# Designing a Minibinder for Immunity Protein 8

A protein surface that mixes charged and nonpolar groups poses two problems at once. Covering its nonpolar parts is favorable only if the shapes fit, and stripping water from its charges has a cost that new interactions must repay. The site considered here, on Immunity protein 8 from Actinomycetes, is such a surface, built mostly from strands and loops.

The target sequence is: MHAEIRYLHTPDMEPDTYVPDDPDRFLFLVQMLAGPVGEPGEESFDFEVCTPGWLHQQVQQDGLRNGRHHVIVDTFDWPALQTYFQNLVATCTGADWNEVSAKLARYGRWEFEDYTPAPDKA

The starting design is a helical minibinder of 72 residues: RSEIYREVFFFVKENGEEELEELYYQYKGEAKEGNTEKAIEIVEQMRDLAKDNPKLYSAYDMFEELIEELKQ

Modelled complex:
């Protein structure tokens, strides 16, 4: 089974017009909607795209930072990011969607990674 | 319509605060597990939050549409 990208959502900026105020220090969110090839449905995987300069600033402020779900780039290049996400999805394969999504979750924050069923209500 | 699911996703991610986002993730989890009645109950809570918040008034009908889609 292979995943495919249904949509890339960028709530903080518009890729076609985005110009970072500081080209060496920026961060934006990419929400990748991905689902199984040839089947309906999609789930979200969130990525924080940032520069080393932005990360350096965060580490100076907070002491350390867990880099989970970050994509570290030298410059803003939307076509290069799209290629990265396509290659990521192409390499995260498995027997079923549970296996594929578990692999994608190594790189992006999966919407269900912390899900716990709610207790029954009276 | 399948469009309602993405509309809700975009709205919550762009306009949601902690309580609305938490309900949204719980709704998604219950729907994924096939617990449709619980999923509807949670979306009803999201709708009720939108009714009480003027900034979210535009979302009331959107959550109503999602509830109707889930019942099908």
């Amino acid at each position: 089974m292979h995943a495919e990208i249904r949509y890339l959502h960028t709530p903080d900026m518009e890729p076609d017009t985005y110009v970072p105020d500081d080209p060496d220090r920026f961060l934006f969110l990419v929400q990748m909607l991905a689902g199984p090839v040839g089947e309906p449905g999609e789930e979200s995987f969130d990525f924080e795209v940032c520069t080393p300069g932005w990360l350096h600033q965060q580490v100076q402020q907070d002491g350390l930072r867990n880099g989970r779900h970050h994509v570290i780039v030298d410059t803003f290049d939307w076509p290069a990011l799209q290629t990265y996400f396509q290659n990521l999805v192409a390499t995260c394969t498995g027997a079923d969607w549970n296996e594929v999504s578990a692999k994608l979750a190594r790189y992006g924050r999966w919407e269900f990674e912390d899900y716990t069923p709610a207790p029954d209500k009276a | 319509r399948s469009e309602i699911y993405r509309e809700v996703f975009f709205f919550v991610k762009e306009n949601g605060e902690e309580e609305l986002e938490e309900l949204y993730y719980q709704y998604k989890g219950e729907a994924k597990e096939g617990n449709t009645e619980k999923a509807i109950e949670i979306v009803e809570q999201m709708r009720d939050l939108a009714k009480d918040n003027p900034k979210l008034y535009s979302a009331y009908d959107m959550f109503e549409e999602l509830i109707e889609e889930l019942k099908q």

All structures and binding changes described here come from computational prediction, and none is a laboratory measurement. The starting design has no reliably predicted position on the target. Each mutant is made from the best design so far and compared with it, and its swaps are carried forward only if it comes out ahead.

1. The double swap R6W/K32W comes out behind the starting design in the prediction and is dropped. It replaces two flexible, positively charged binder side chains, one on helix 1 and one on helix 2, with bulky aromatic rings. Neither design has a dependable binding geometry, so no contact explains the result, and the effects of the two swaps cannot be separated.

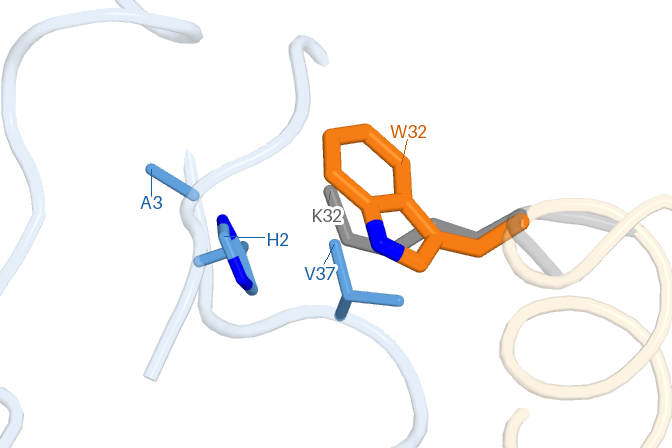
K32W near target H2, A3 and V37, with the old binder laid onto the new pose; close-ups show the old side chain in gray, the new one in orange and target residues in blue. Here and below, any dashes link polar atoms that lie close in one sampled model; a bond that most other predictions lack is treated as absent in the text.

2. E30I, on helix 2, is predicted to be neutral. A negative charge gives way to a branched hydrocarbon, but the placement of the binder is uncertain both before and after. The starting design is retained.

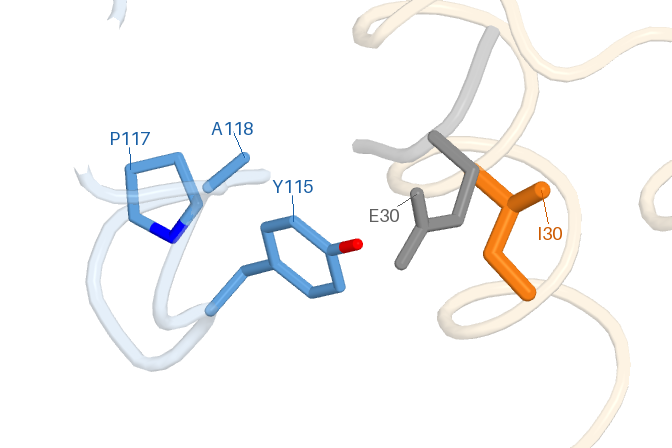
E30I with target Y115, P117 and A118.

3. With R6H, on helix 1 of the binder, predicted affinity decreases. Histidine is shorter than arginine and mostly uncharged at neutral pH. Lost reach or charge could matter both here and in mutant 1, although without a trustworthy complex there are no contacts to support that inference. The binder keeps R6.

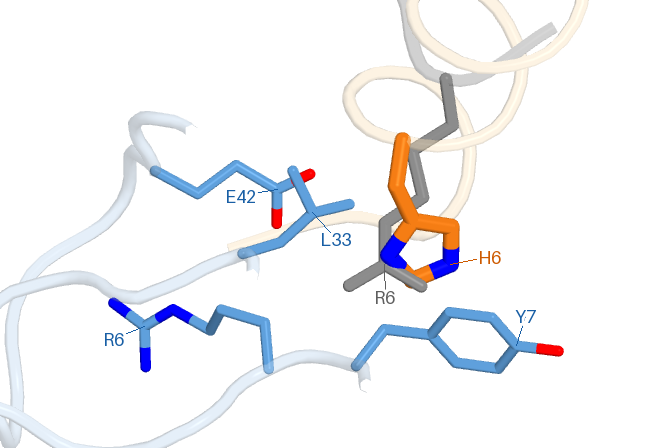
Binder swap R6H with the target's own R6, Y7, L33 and E42.

4. Y25L, on helix 2, comes out ahead in the prediction. The binder now takes up a well-defined position, with L25 resting against target F112 and Y115. Leucine is smaller than tyrosine and has no hydroxyl group in need of a partner, so it plausibly fits more easily against these two aromatic loop residues. This mutant becomes the best design so far.

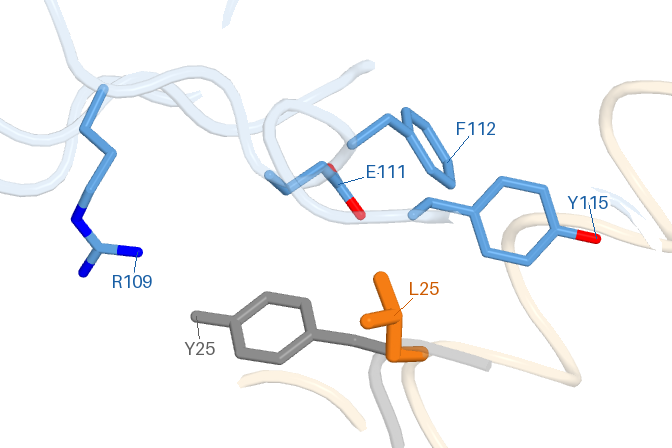
Y25L with target R109, E111, F112 and Y115.

5. K28R, one turn farther along helix 2, brings a large increase in predicted affinity. The lysine already forms a salt bridge with target E111 and lies against target F112. Arginine preserves both interactions and adds a hydrogen bond to the backbone of target E42. Both side chains are positive, so the advantage probably lies in the flat guanidinium group, which can donate hydrogen bonds in several directions and sits well beside an aromatic ring. R28 is carried forward.

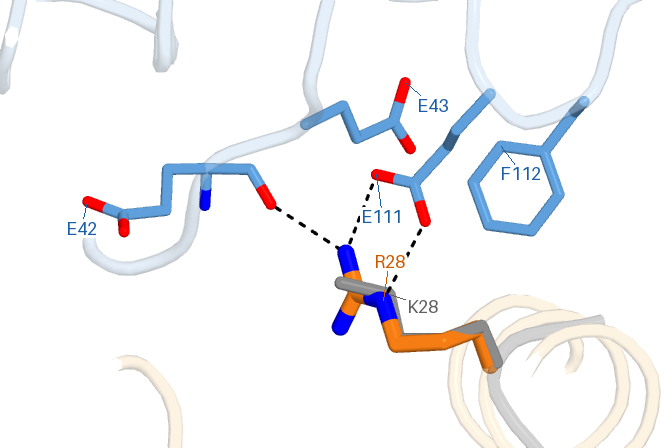
K28R with target E42, E43, E111 and F112.

6. F10Y/L25W is predicted to be strongly deleterious. Beforehand, F10 on helix 1 contacts target Y7 and H9, while L25 contacts target F112 and Y115. Afterward, the binder can no longer be placed reliably. Both swaps enlarge an interface side chain, which makes crowding a reasonable explanation, but either could be responsible. Neither is kept.

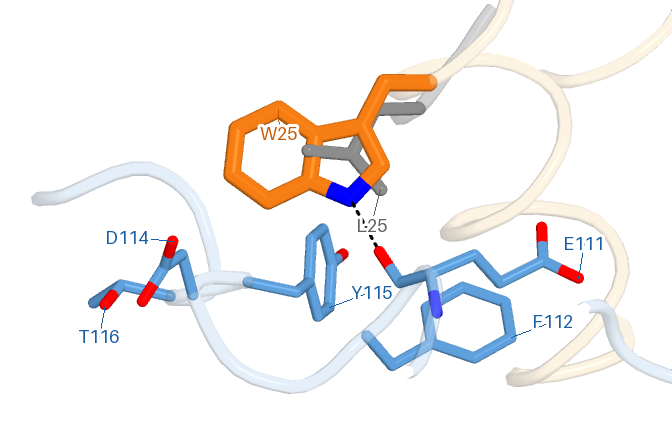
L25W with target E111, F112, D114, Y115 and T116.

7. R28D comes out far behind in the prediction. It removes the arginine that engages target E42, E111 and F112, and the complex loses its defined geometry. Aspartate is short and negative, so it probably both fails to reach these partners and is repelled by the target's glutamates. The swap is discarded.

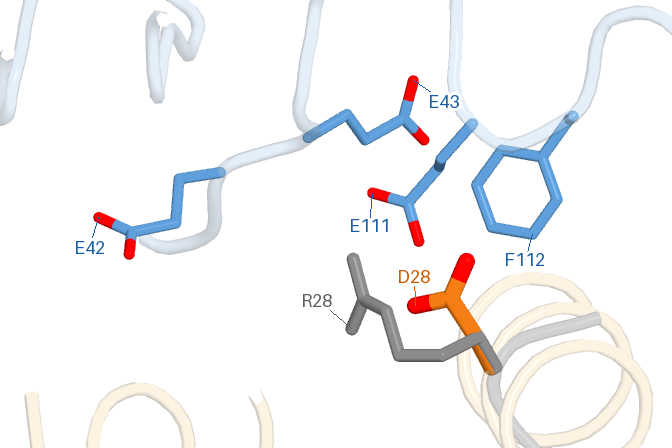
R28D, laid onto the earlier design's pose, with target E42, E43, E111 and F112.

8. On making K32L in helix 2, predicted affinity decreases sharply. K32 pairs with target E43 in a salt bridge and also leans on target F112, whereas the leucine mutant has no clear binding mode. A lysine offers both a hydrocarbon stem for packing and a charged tip, and leucine can imitate only the first. The lost charge is therefore a likely cause, though the change of shape may contribute. K32 stays.

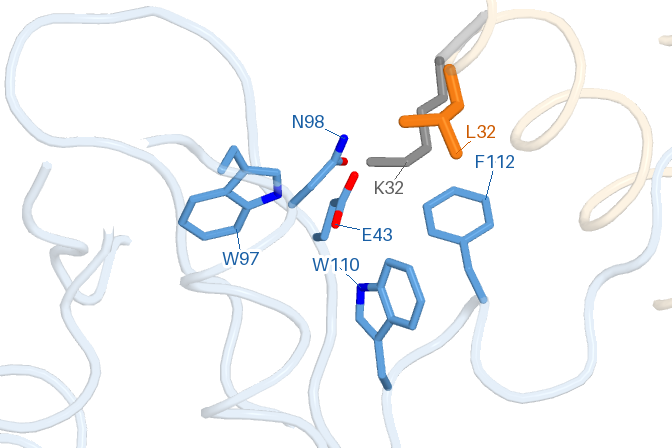
K32L, laid onto the earlier design's pose, with target E43, W97, N98, W110 and F112.

9. The triple swap S2N/F9L/E21A is predicted to be beneficial. Binder positions 2 (helix 1) and 21 (helix 2) make no consistent contact with the target in either design. On helix 1, F9 touches target Q31, L33 and S44, while the smaller L9 reaches only L33. Meanwhile, binder K13 gains a salt bridge with target D46. Removing the ring may let the helix settle so that this pair can form, but the gain cannot be assigned to any one swap. All three enter the best design so far.

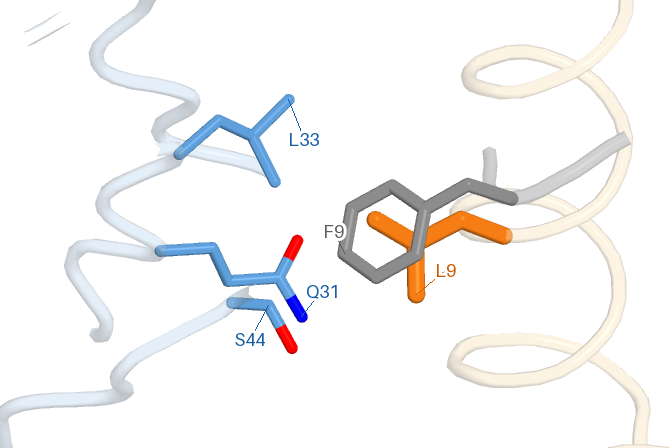
F9L with target Q31, L33 and S44.

10. With Y24N/D52S, predicted affinity increases. Y24, on helix 2, only grazes target E111, and N24 has no persistent partner on the target, nor does either residue at position 52 on helix 3. Elsewhere, binder K13 gains a hydrogen bond to target S44, and binder K32 now packs against its salt-bridge partner, target E43. Binder L9 loses contact with target L33, and R28 loses its hydrogen bond to the target E42 backbone, suggesting that this bond is dispensable. These mixed, indirect changes do not clearly explain the improvement. Both swaps are carried forward.

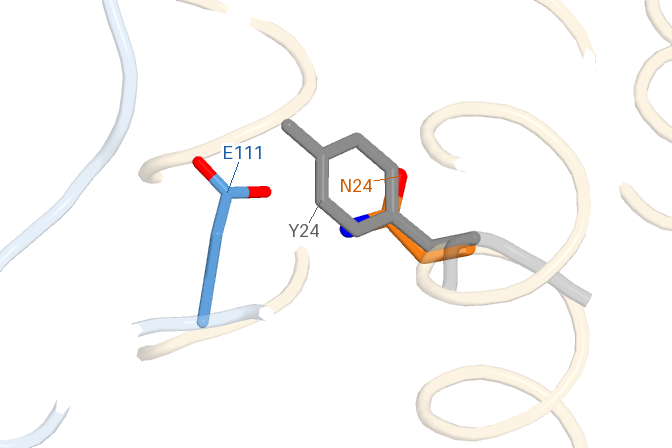
Y24N with target E111.

11. F10Y/L25Y falls far behind in the prediction and is set aside. In the best design so far, F10 is in contact with target Y7, H9, Q31 and L33, and Y10 loses Q31. Y25 stays against target Y115 and forms a hydrogen bond to its backbone, but gives up the contact that L25 has with target F112. Binder R6 also slips off target Y7. The new hydrogen bond apparently cannot repay the lost packing. F10Y is never tested alone, so its share is unknown, although mutant 4 independently favors leucine over tyrosine at position 25.

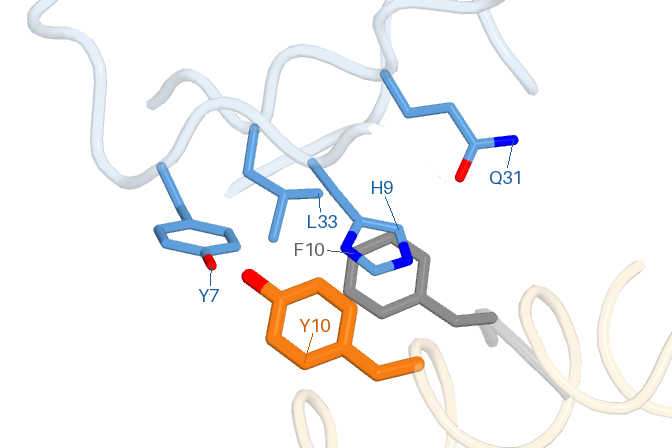
F10Y with target Y7, H9, Q31 and L33.

12. G29A, on helix 2, leaves predicted affinity essentially unchanged. Glycine only brushes target F112 and Y115, whereas alanine sets its methyl group against Y115, and binder R28 recovers its hydrogen bond to the target E42 backbone. There seems to be room for a methyl group, but added contacts need not add up to a better design. G29 is retained.

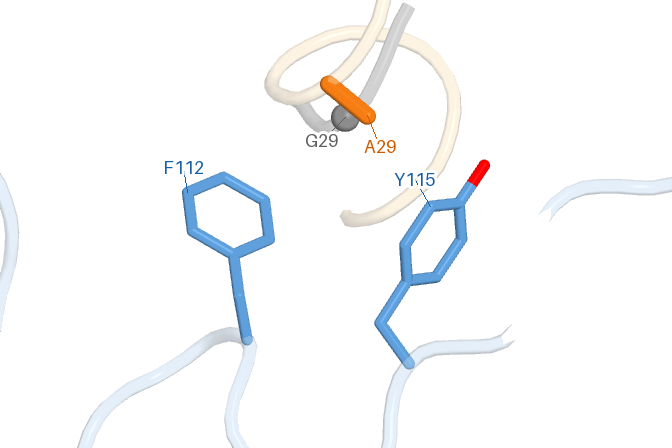
G29A with target F112 and Y115.

13. F10S is predicted to be highly deleterious. The phenyl ring that covers target Y7, H9, Q31 and L33 is replaced by a small side chain that hydrogen bonds to H9 and Q31. Binder E14 gains a contact with target P11, while K13 loses its hydrogen bond to target S44. This single swap suggests that position 10 contributes through broad nonpolar packing. Hydrogen bonds are often a poor substitute, because they largely replace bonds that the same groups already make with water. F10 stays.

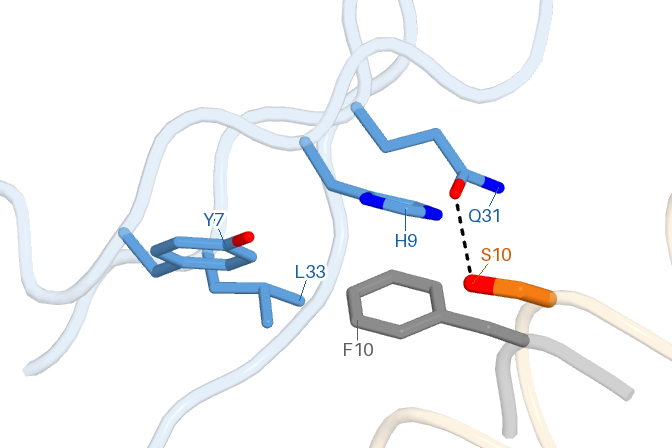
F10S with target Y7, H9, Q31 and L33.

14. K32M comes out behind in the prediction. Methionine preserves the contact with target F112 but loses both the salt bridge and the packing with target E43. Because methionine resembles lysine in being long and unbranched, this is a cleaner test of charge than K32L. Its milder penalty suggests that a flexible chain does part of the job and that the positive tip supplies the rest. The lysine is kept.

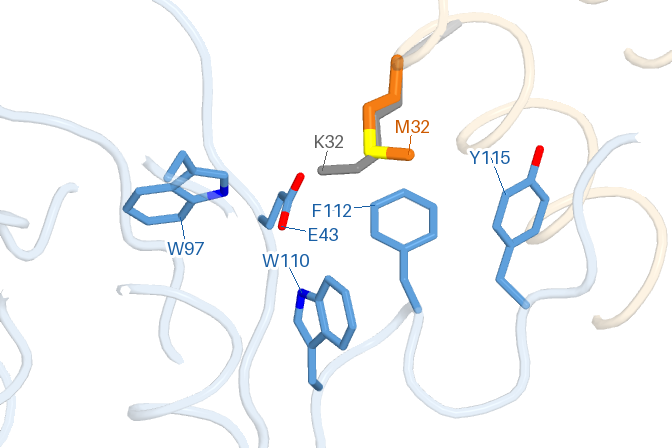
K32M with target E43, W97, W110, F112 and Y115.

15. For K13S/A31W/K32Y, predicted affinity decreases greatly. Before the swaps, K13 engages target Q31, S44 and D46, K32 engages target E43 and F112, and A31 on helix 2 has no regular contact with the target. The mutant has no dependable position on the surface. Removing a salt-bridging lysine from each interface helix is a plausible cause, but the bulky tryptophan may also play a part. None of the swaps is adopted.

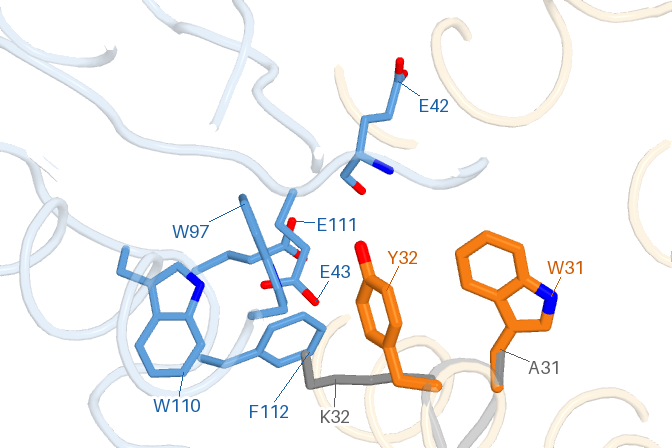
A31W/K32Y, laid onto the earlier design's pose, with target E42, E43, W97, W110, E111 and F112.

16. E30Y comes out about level in the prediction. Binder E30 makes only glancing contact with target Y115 and A118. The tyrosine rests on A118, and binder E33 gains a hydrogen bond to target Y115. Position 30 probably lies at the rim of the interface, where such additions count for little, a reading compatible with the neutral E30I. The swap is not carried forward.

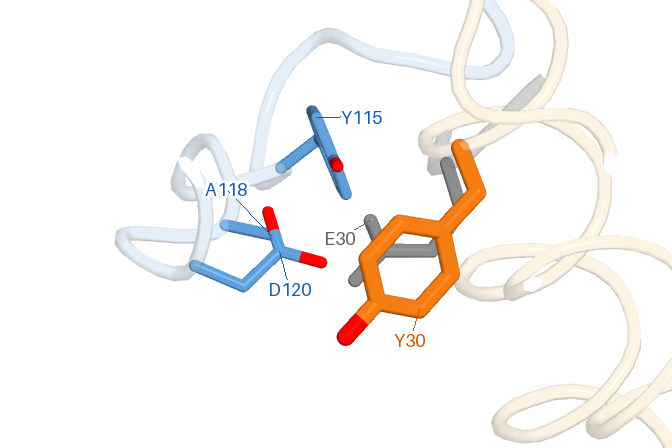
E30Y with target Y115, A118 and D120.

17. R28A/E33W, both on helix 2, is predicted to be deleterious. A28 still touches target F112 but loses arginine's packing and salt bridge with target E111. W33 lies against target F112 and Y115, whereas E33 only skims Y115 and P117. Contacts on helix 1 change too: binder R6 packs against target E42, E14 hydrogen bonds to target H9, and K13 meets target L29 while losing its bond to target S44. The added aromatic packing seems not to offset the loss of the arginine, though neither swap is tested alone. Both are dropped.

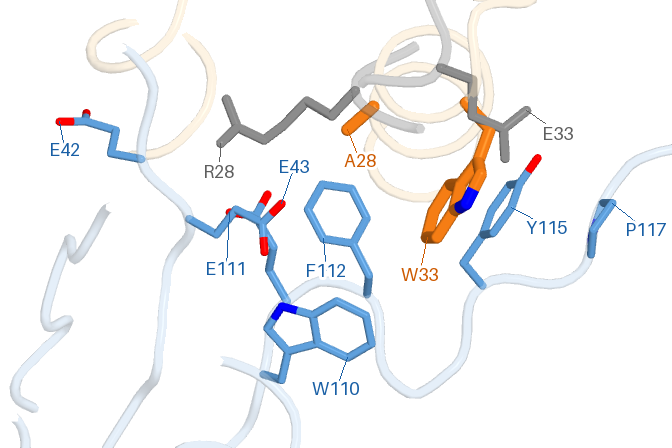
R28A/E33W with target E42, E43, W110, E111, F112, Y115 and P117.

The best design overall is mutant 10, which carries S2N/F9L/E21A/Y24N/Y25L/K28R/D52S. It comes out far ahead of the starting design in the prediction, and its interface is modelled with confidence.

Its sequence is: RNEIYREVLFFVKENGEEELAELNLQYRGEAKEGNTEKAIEIVEQMRDLAKSNPKLYSAYDMFEELIEELKQ

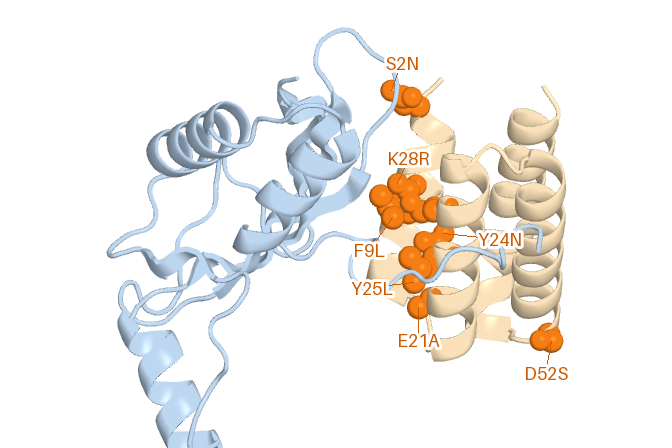
The whole final complex, with the target in pale blue, the binder in pale orange and side chains that differ from the start as orange spheres.

For this target, the predictions favor two nonpolar anchors flanked by long, positively charged side chains. On helix 1, the anchor is a phenylalanine at position 10, covering target Y7, H9, Q31 and L33 on the strands. To one side, binder R6 lies along target Y7 and L33 and pairs with target E42. To the other, binder K13 touches target Q31, hydrogen bonds to target S44 and pairs with target D46, although its importance is never tested in isolation.

On helix 2, the favored anchor is a leucine at position 25, set against target F112 and Y115, with the untested binder Q26 also touching Y115. Arginine is preferred at position 28 and lysine at position 32. Each packs against target F112 while forming a salt bridge, with target E111 and E43 respectively.

The predictions argue against neutralizing or reversing these positive charges, placing a small polar residue at binder position 10, or putting a large aromatic ring at position 25. Extra packing at binder positions 29 and 30 is tolerated but brings no predicted gain. The favored binder fits its anchors to the target's aromatic patches and supplies a positive partner for the carboxylates beside them.